User: The target is UPF0102 protein A1D16_02585 from Flavihumibacter.

Target sequence: MKNANIRTGSYGEQQAVDYLQQLGHQVLHRNWKYQRREIDIISGYQQVLHFTEVKTRMRQQYGLPENAVHAKKLKNMQAAAAAFLELHPQWKRISFDVLAIDMSGENTEIHYFEDLS

Starting minibinder sequence: MPRVSVRLASDDILDVEYGDATIRFRQDPDDPRLELLGSTADSATATLLEPDIVRFDVTVDGRPRRFTSEIN

Predicted starting complex, target first:
């Protein structure tokens, strides 16, 4: 199913946006890029700016380590967040989050982890 | 991140796995705060935010973590 991988990836990001909006977040940006850094979702909630990485698991995959929310990706997100805050100084509080979507089984599971720093 | 699983064990009972911790809650129709029935975590609380979304605050090995999960 060649289109399943493409749709599942886009579907996972849309599910993450929908989930955050259900929680009351105002989604400000999707796939925000600054220089060579990127943030999957930027949202605001109760005066806190949330920088969210979306992790999706679609199926078993051979030959690659699955991990790895790389320390490098976290550093890149932190640098991108700092640049965003310079551009939008009204935000005083921030949070770095992970939204995990597991689609490897029959049912989709969503777990949202806040403030992982 | 710890492995997380949240499952409806019955109409009003949630079973939660968080890393190696196991936690059981009961929903209260009059209170969004769930009643803790048992836990191997240091502490655990749960609050119903929406009919199908629960927020958890769990401490394991002295490390507090907040997460939300959709329940079905």
């Amino acid at each position: 199913m060649k289109n399943a991988n493409i749709r599942t990836g886009s579907y996972g990001e849309q599910q993450a946006v929908d989930y955050l909006q259900q929680l009351g977040h105002q989604v400000l940006h999707r796939n925000w890029k600054y220089q060579r850094r990127e943030i999957d979702i930027i949202s605001g909630y109760q005066q806190v700016l949330h920088f969210t990485e979306v992790k999706t698991r679609m199926r078993q995959q051979y030959g690659l380590p699955e991990n790895a929310v790389h320390a490098k990706k976290l550093k890149n997100m932190q640098a991108a967040a700092a640049a965003f805050l310079e551009l939008h100084p009204q935000w005083k509080r921030i949070s770095f989050d992970v939204l995990a979507i597991d689609m490897s089984g029959e049912n989709t599971e969503i777990h949202y982890f806040e403030d992982l720093s | 991140m710890p492995r997380v699983s949240v499952r409806l064990a019955s109409d009003d009972i949630l079973d939660v796995e968080y890393g190696d911790a196991t936690i059981r809650f009961r929903q209260d129709p009059d209170d969004p705060r769930l009643e803790l029935l048992g836990s191997t975590a240091d502490s655990a609380t749960a609050t119903l935010l929406e009919p199908d979304i629960v927020r958890f605050d769990v401490t394991v090995d002295g490390r507090p973590r907040r997460f939300t999960s959709e329940i079905n």

Reply: All the structures and effects on binding described here are a prediction model's presumably reasonable guesses, and none has been measured.

User: What does I53H do to the starting design?

Reply: Computed binding stays about the same, so the starting design remains the reference. Ile53, in the binder's sixth strand, rests against Tyr19, Gln22 and Leu23 on a target helix. Histidine keeps the contacts with Tyr19 and Leu23 but lets go of Gln22, and the binder's Thr68 loses its hydrogen bond to Tyr19. The flat ring seems to cover this patch adequately despite being more polar.

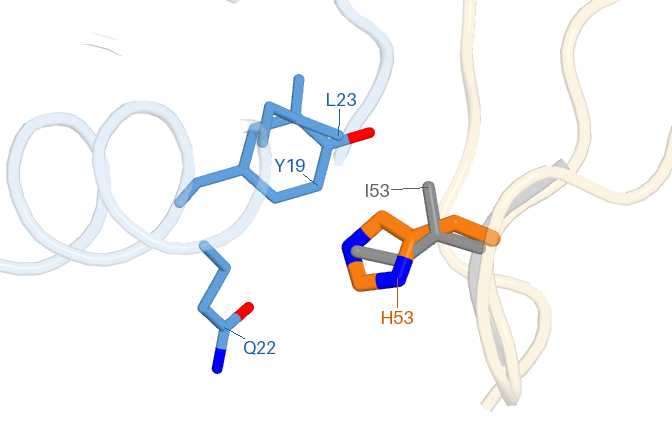
The I53H change beside target residues Tyr19, Gln22 and Leu23, with the old side chain in gray, the new one in orange and the target's residues in blue. In every panel, a dashed line is a polar contact in that particular model; the text counts only contacts that most of the models share.

User: What about E50R?

Reply: It is predicted to stabilize the complex, and this variant becomes the reference. Position 50 is in the binder's fifth strand, where glutamate and arginine alike only graze the target's Gln22. Elsewhere, the binder's Arg65 comes to lie against the target's Phe113. The switch from negative to positive charge may help, but the local contacts do little to explain the gain.

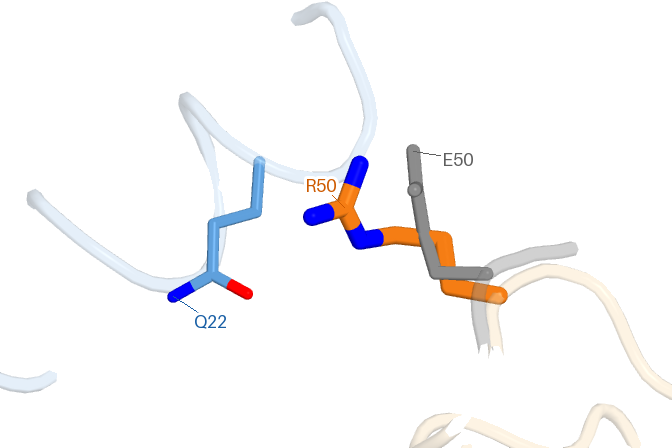
The E50R change, shown with the target's Gln22.

User: How does V6Q fare?

Reply: The modelled interaction gets weaker, so the change is dropped. Val6, in the binder's first strand, sits against the target's His111, which glutamine hardly reaches. The binder's seventh strand is affected too: Thr68 and Ser69 lose their hydrogen bonds to the target's Tyr19, and Arg65 leaves Phe113. New contacts from the binder's Arg66 to Glu114, and from Thr68 to Leu23 and Tyr112, do not make up for this. A compact nonpolar side chain probably steadies the fit better than a flexible polar one.

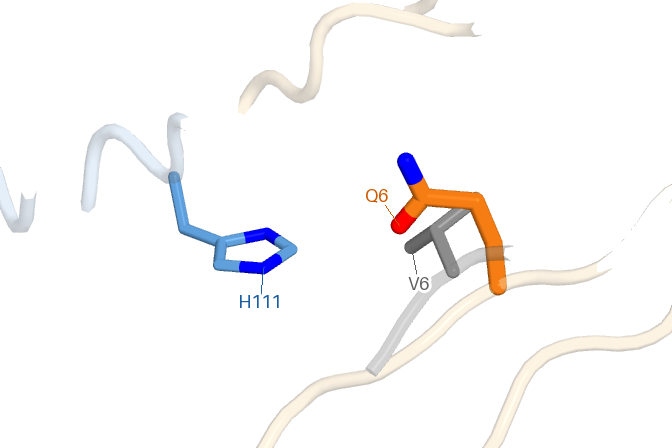
The V6Q change, shown with the target's His111.

User: What happens with E70L?

Reply: Computed binding goes up sharply, making this the new reference, with Arg50 and Leu70 together. Position 70 lies in the binder's seventh strand, which pairs with a target strand. Both glutamate and leucine form a backbone hydrogen bond with the target's Ile110 and lean on that residue. The likely difference is chemical, since leucine gives isoleucine a hydrophobic partner and avoids the cost of partly shielding a charge from water. The binder's Arg50 also settles more closely against the target's Gln22.

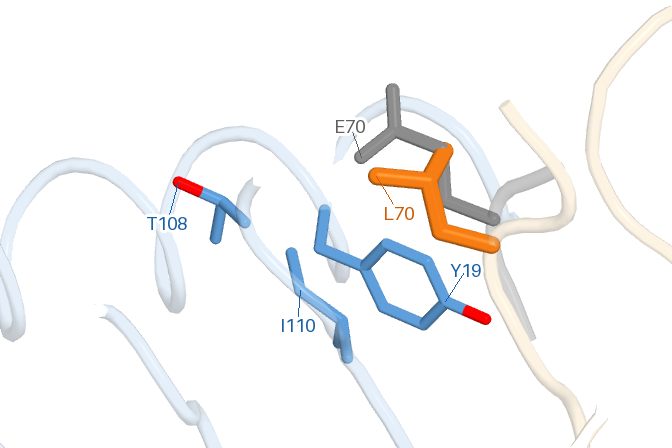
The E70L change among target residues Tyr19, Thr108 and Ile110.

User: And R50V?

Reply: This is predicted to destabilize the complex severely, and Arg50 stays. Arginine lies along the target's Gln22, whereas with valine the binder can no longer be placed reliably, leaving no new contacts to interpret. Arginine and the original glutamate are both long and charged, so length or polarity may matter here, though one modest contact hardly explains so large an effect.

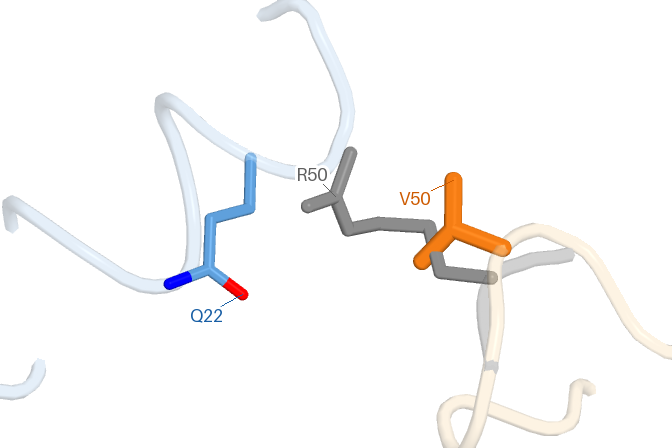
The R50V variant laid onto the earlier design's pose, with the target's Gln22.

User: What is the effect of F67L?

Reply: The modelled interaction is about as strong as before, and the reference keeps Phe67. This residue, in the binder's seventh strand, rests on the target's Phe113. Leucine does the same, and the binder's Pro2 also comes into contact with Phe113. An aromatic ring appears unnecessary if another hydrophobic side chain takes its place.

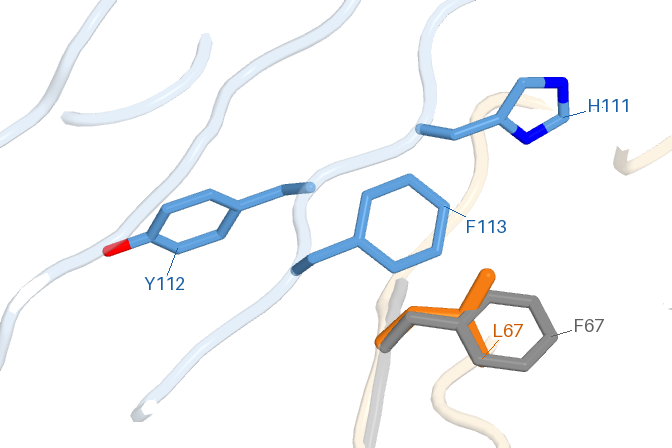
The F67L change beside target residues His111, Tyr112 and Phe113.

User: How about T68S?

Reply: Computed binding goes up, and Ser68 joins Arg50 and Leu70 in the reference. Thr68, in the binder's seventh strand, pairs its backbone with the target's Tyr112 and hydrogen-bonds through its side chain to Tyr19. Serine preserves those bonds and also engages Tyr19 through its backbone. Removing threonine's methyl group plausibly lets the strand sit closer to the tyrosine while keeping the useful hydroxyl.

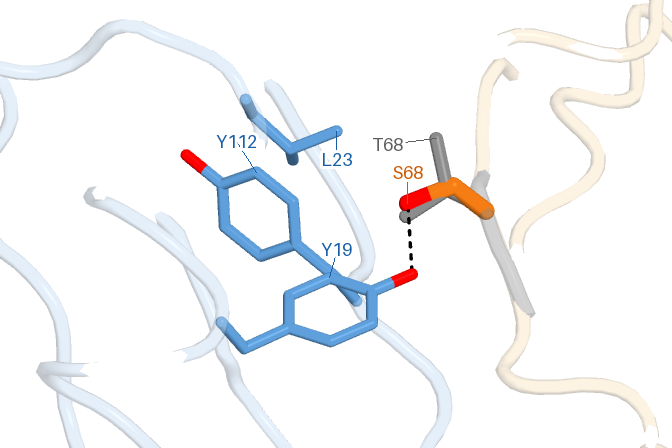
The T68S change among target residues Tyr19, Leu23 and Tyr112.

User: What does D52N do?

Reply: It is predicted to leave the stability of the complex about where it is, so it is not kept. Asp52 sits in a binder loop and only brushes the target's Gln22, as does asparagine. The binder's Arg50 gains a hydrogen bond to the backbone of Gln22, without an evident benefit. The negative charge at position 52 seems to matter little.

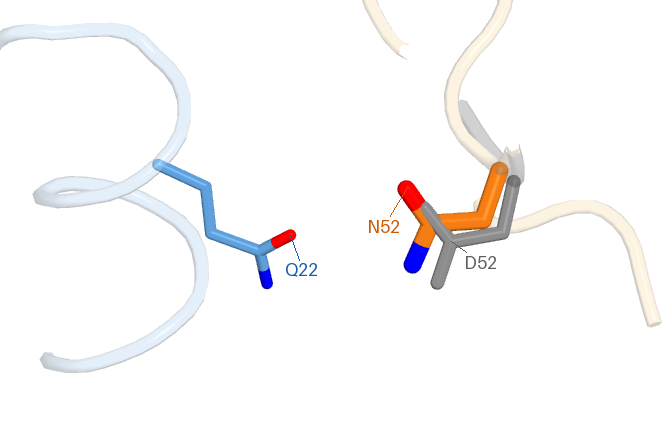
The D52N change, shown with the target's Gln22.

User: What comes of L8P?

Reply: Computed binding goes down, and the reference retains Leu8. Neither leucine nor proline makes a consistent contact with the target from this position, so the interface offers no direct explanation. Proline lacks a backbone NH and restricts the chain's shape, so it may distort the binder's first strand, which carries the target-facing Val4 and Val6.

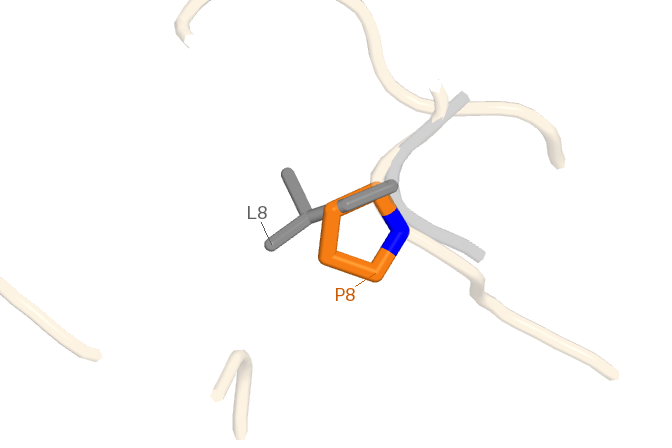
The L8P change, with no target residue near enough to be drawn.

User: What about F67R?

Reply: The modelled interaction gets much weaker, and Phe67 stays. Arginine still lies against the target's Phe113, and the backbone of the binder's Val4 even gains a hydrogen bond to His111, so lost contacts do not explain the drop. Since phenylalanine and leucine both serve here, the likely problem is a charged group in a hydrophobic spot, where it would have to give up surrounding water.

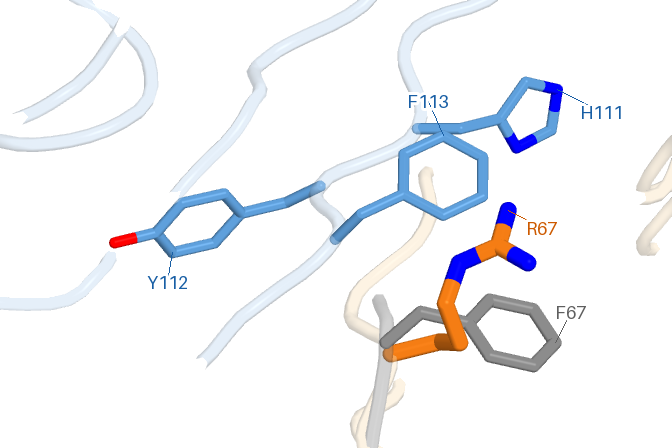
The F67R change beside target residues His111, Tyr112 and Phe113.

User: How does D31N turn out?

Reply: Computed binding is essentially unchanged, and so is the reference. Position 31 is in a binder loop, and neither aspartate nor asparagine stays in touch with the target. Swapping a charge for a neutral group of similar shape would be expected to do little away from the interface.

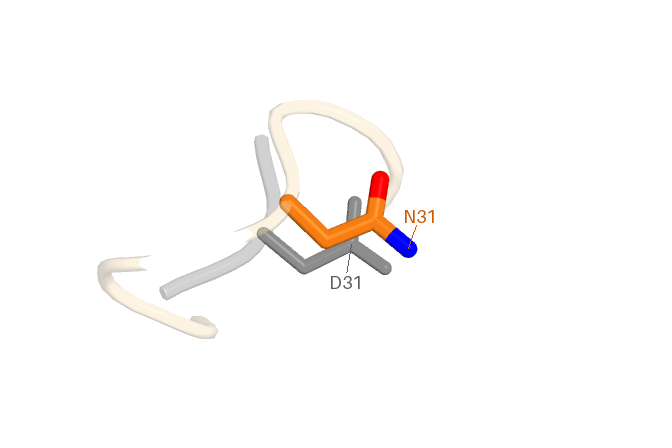
The D31N change, with no target residue close enough to appear.

User: And D52E?

Reply: The modelled interaction holds roughly steady, so Asp52 remains. Glutamate keeps the charge on a longer side chain and gives up aspartate's faint contact with the target's Gln22. Together with the asparagine variant, this suggests that the binder's loop residue contributes little at the rim of the interface.

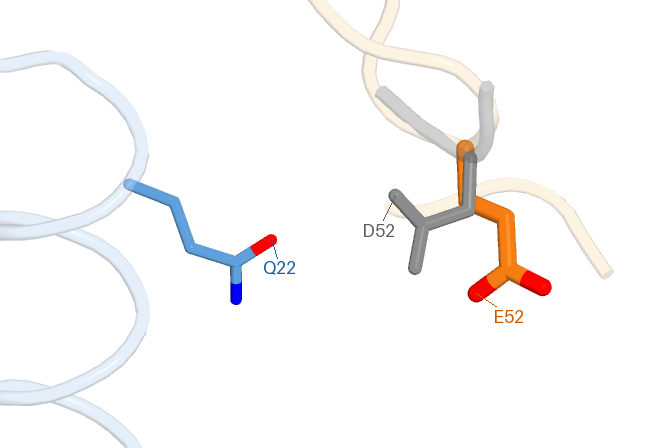
The D52E change, shown with the target's Gln22.

User: What happens with R65Q?

Reply: It is predicted to have little effect on the stability of the complex and is not carried forward. In the current reference, Arg65 in the binder's seventh strand only skims the target's Asp115 and Leu116. Glutamine instead rests on Phe113 and hydrogen-bonds to the backbone of Glu114. These contacts look closer but bring no computed gain, perhaps because a polar group gives up bonds to water to make them.

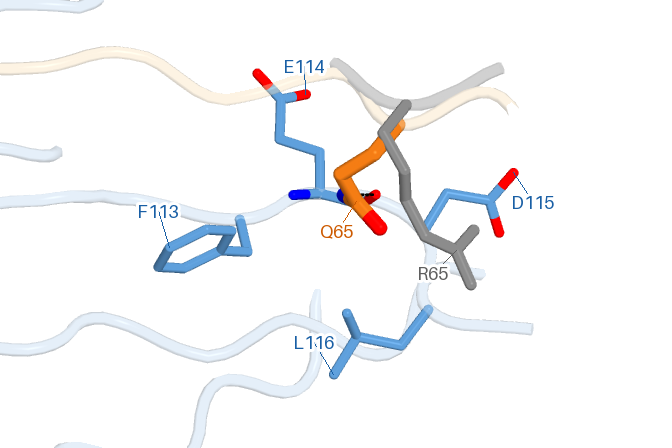
The R65Q change near target residues Phe113, Glu114, Asp115 and Leu116.

User: How does R50A compare with the reference?

Reply: Computed binding falls steeply, and the change is discarded. Alanine removes nearly all of the side chain that lies against the target's Gln22, and, as with valine, the prediction finds no dependable placement for the binder. Alanine is unbranched, so valine's branching is unlikely to be the shared cause. A need for a long polar side chain fits all the residues tried here, though the mechanism remains unclear.

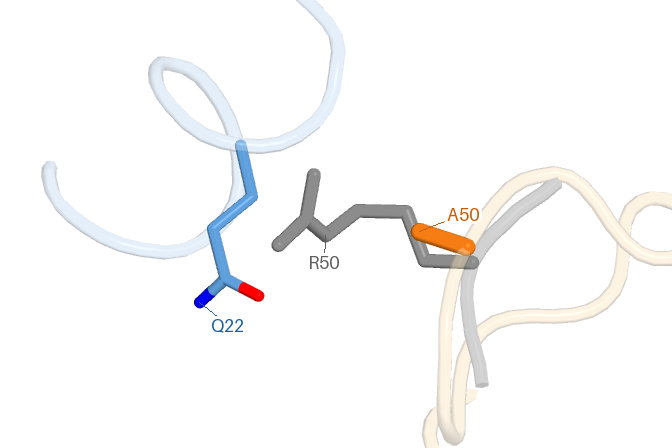
The R50A variant laid onto the earlier design's pose, with the target's Gln22.

User: What does R65T do?

Reply: The modelled interaction gets neither clearly stronger nor clearly weaker, and Arg65 stays. Threonine trades arginine's light contact with the target's Asp115 and Leu116 for a similarly light one with Phe113. With arginine, glutamine and threonine faring alike, this binder position seems to need neither length nor charge.

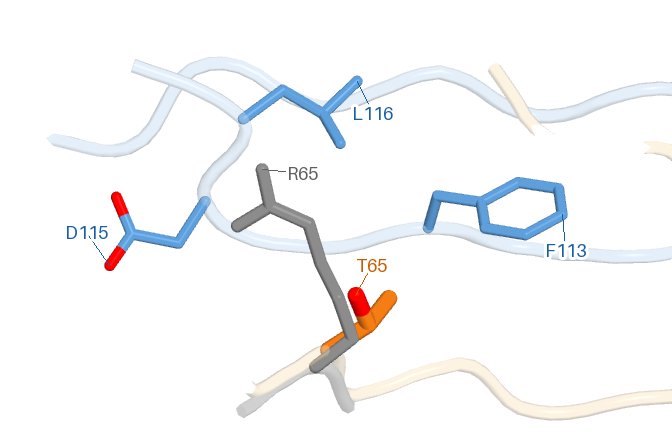
The R65T change near target residues Phe113, Asp115 and Leu116.

User: What about R66Q?

Reply: It is predicted to destabilize the complex greatly, so the reference keeps Arg66. This residue in the binder's seventh strand pairs its backbone with the target's Glu114 and also lies against it. Glutamine loses the backbone hydrogen bond and makes only glancing contact with Tyr112, Phe113 and Glu114. Arginine's long, positive side chain may hold this end of the strand beside the acidic glutamate, although no salt bridge between them is predicted.

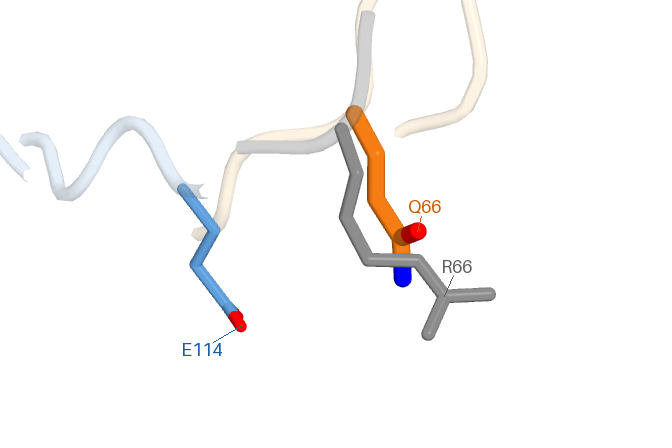
The R66Q change, shown with the target's Glu114.

User: What is the effect of S68L?

Reply: The modelled interaction gets far weaker, and Ser68 remains. Leucine keeps the backbone pairing with the target's Tyr112 and reaches Leu23, but loses serine's hydrogen bonds to Tyr19. The binder's Ser69 also loses its backbone bond to Tyr19, and Arg66 its pairing with Glu114, while Arg65 gains contact with Phe113. A bulky side chain with no hydroxyl probably pries the strand out of position, at a cost the added hydrophobic contact cannot repay.

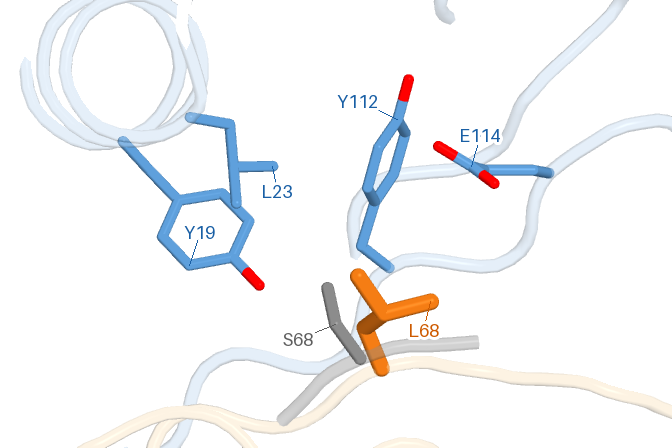
The S68L change among target residues Tyr19, Leu23, Tyr112 and Glu114.

User: And S68P?

Reply: Computed binding drops heavily, and this change is also set aside. The binder has no trustworthy predicted position on the target, so the explanation is an inference from chemistry. Serine bonds to the target's Tyr19 and pairs its backbone with Tyr112. Proline has neither a hydroxyl nor a backbone NH to support that arrangement, and its ring fits poorly within a paired strand.

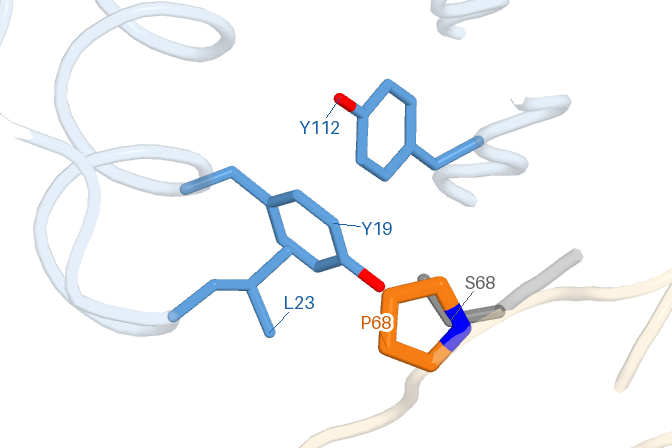
The S68P change among target residues Tyr19, Leu23 and Tyr112.

User: How does R66N fare?

Reply: The modelled interaction gets weaker, though less dramatically than with glutamine, and Arg66 stays. Asparagine likewise loses the backbone hydrogen bond to the target's Glu114 and only brushes Tyr112, Phe113 and Glu114. This time the binder's Arg55 forms a salt bridge with Glu114, which may soften the loss. Both neutral replacements are consistent with a preference for positive charge near that glutamate, but both are also shorter, so charge and length cannot be separated.

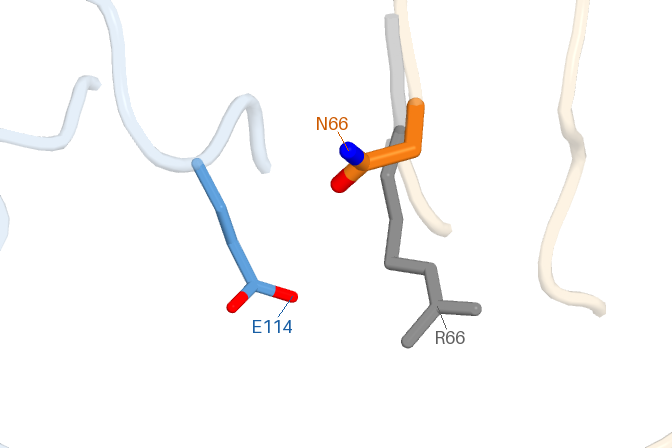
The R66N change, shown with the target's Glu114.

User: Which design is best overall?

Reply: It is the reference carrying E50R, E70L and T68S. Its computed binding is far above that of the starting design, with E70L giving the largest step, and its interface is predicted with confidence.

Final sequence: MPRVSVRLASDDILDVEYGDATIRFRQDPDDPRLELLGSTADSATATLLRPDIVRFDVTVDGRPRRFSSLIN

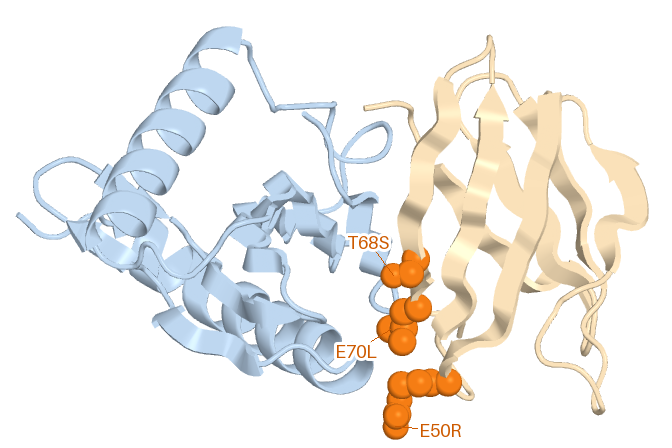
The whole final complex, with the target in pale blue, the binder in pale orange and the side chains that differ from the start as orange spheres.

User: What does this target want from a binder?

Reply: The predictions favor a binder strand paired along the target's own, with binder positions 66, 68 and 70 making backbone hydrogen bonds to Glu114, Tyr112 and Ile110, respectively. Along that strand they favor arginine at 66, a hydrophobic residue such as phenylalanine or leucine at 67 against the target's Phe113, a small hydroxyl side chain at 68 for Tyr19, and leucine at 70 against Ile110. The binder's Ser69, never varied, adds hydrogen bonds to Tyr19 and His111.

On one flank, the binder's nonpolar Met1, Val4 and Val6 together cover the target's Val98, His111 and Phe113, though only Val6 is tested. On the other, the target's helix meets isoleucine or histidine at binder position 53, while position 50 favors a long polar side chain beside Gln22, with arginine the best of those tried. Binder positions 31, 52 and 65 tolerate the polar replacements examined.

The predictions argue against charge at binder position 67, glutamate at 70, bulk at 68, small nonpolar residues at 50, neutral amides at 66 or 6, and proline at strand positions 8 and 68. Above all, they favor side chains that preserve the strand pairing and the hydrogen bonds to the target's Tyr19, with chemistry suited to the surface each one faces.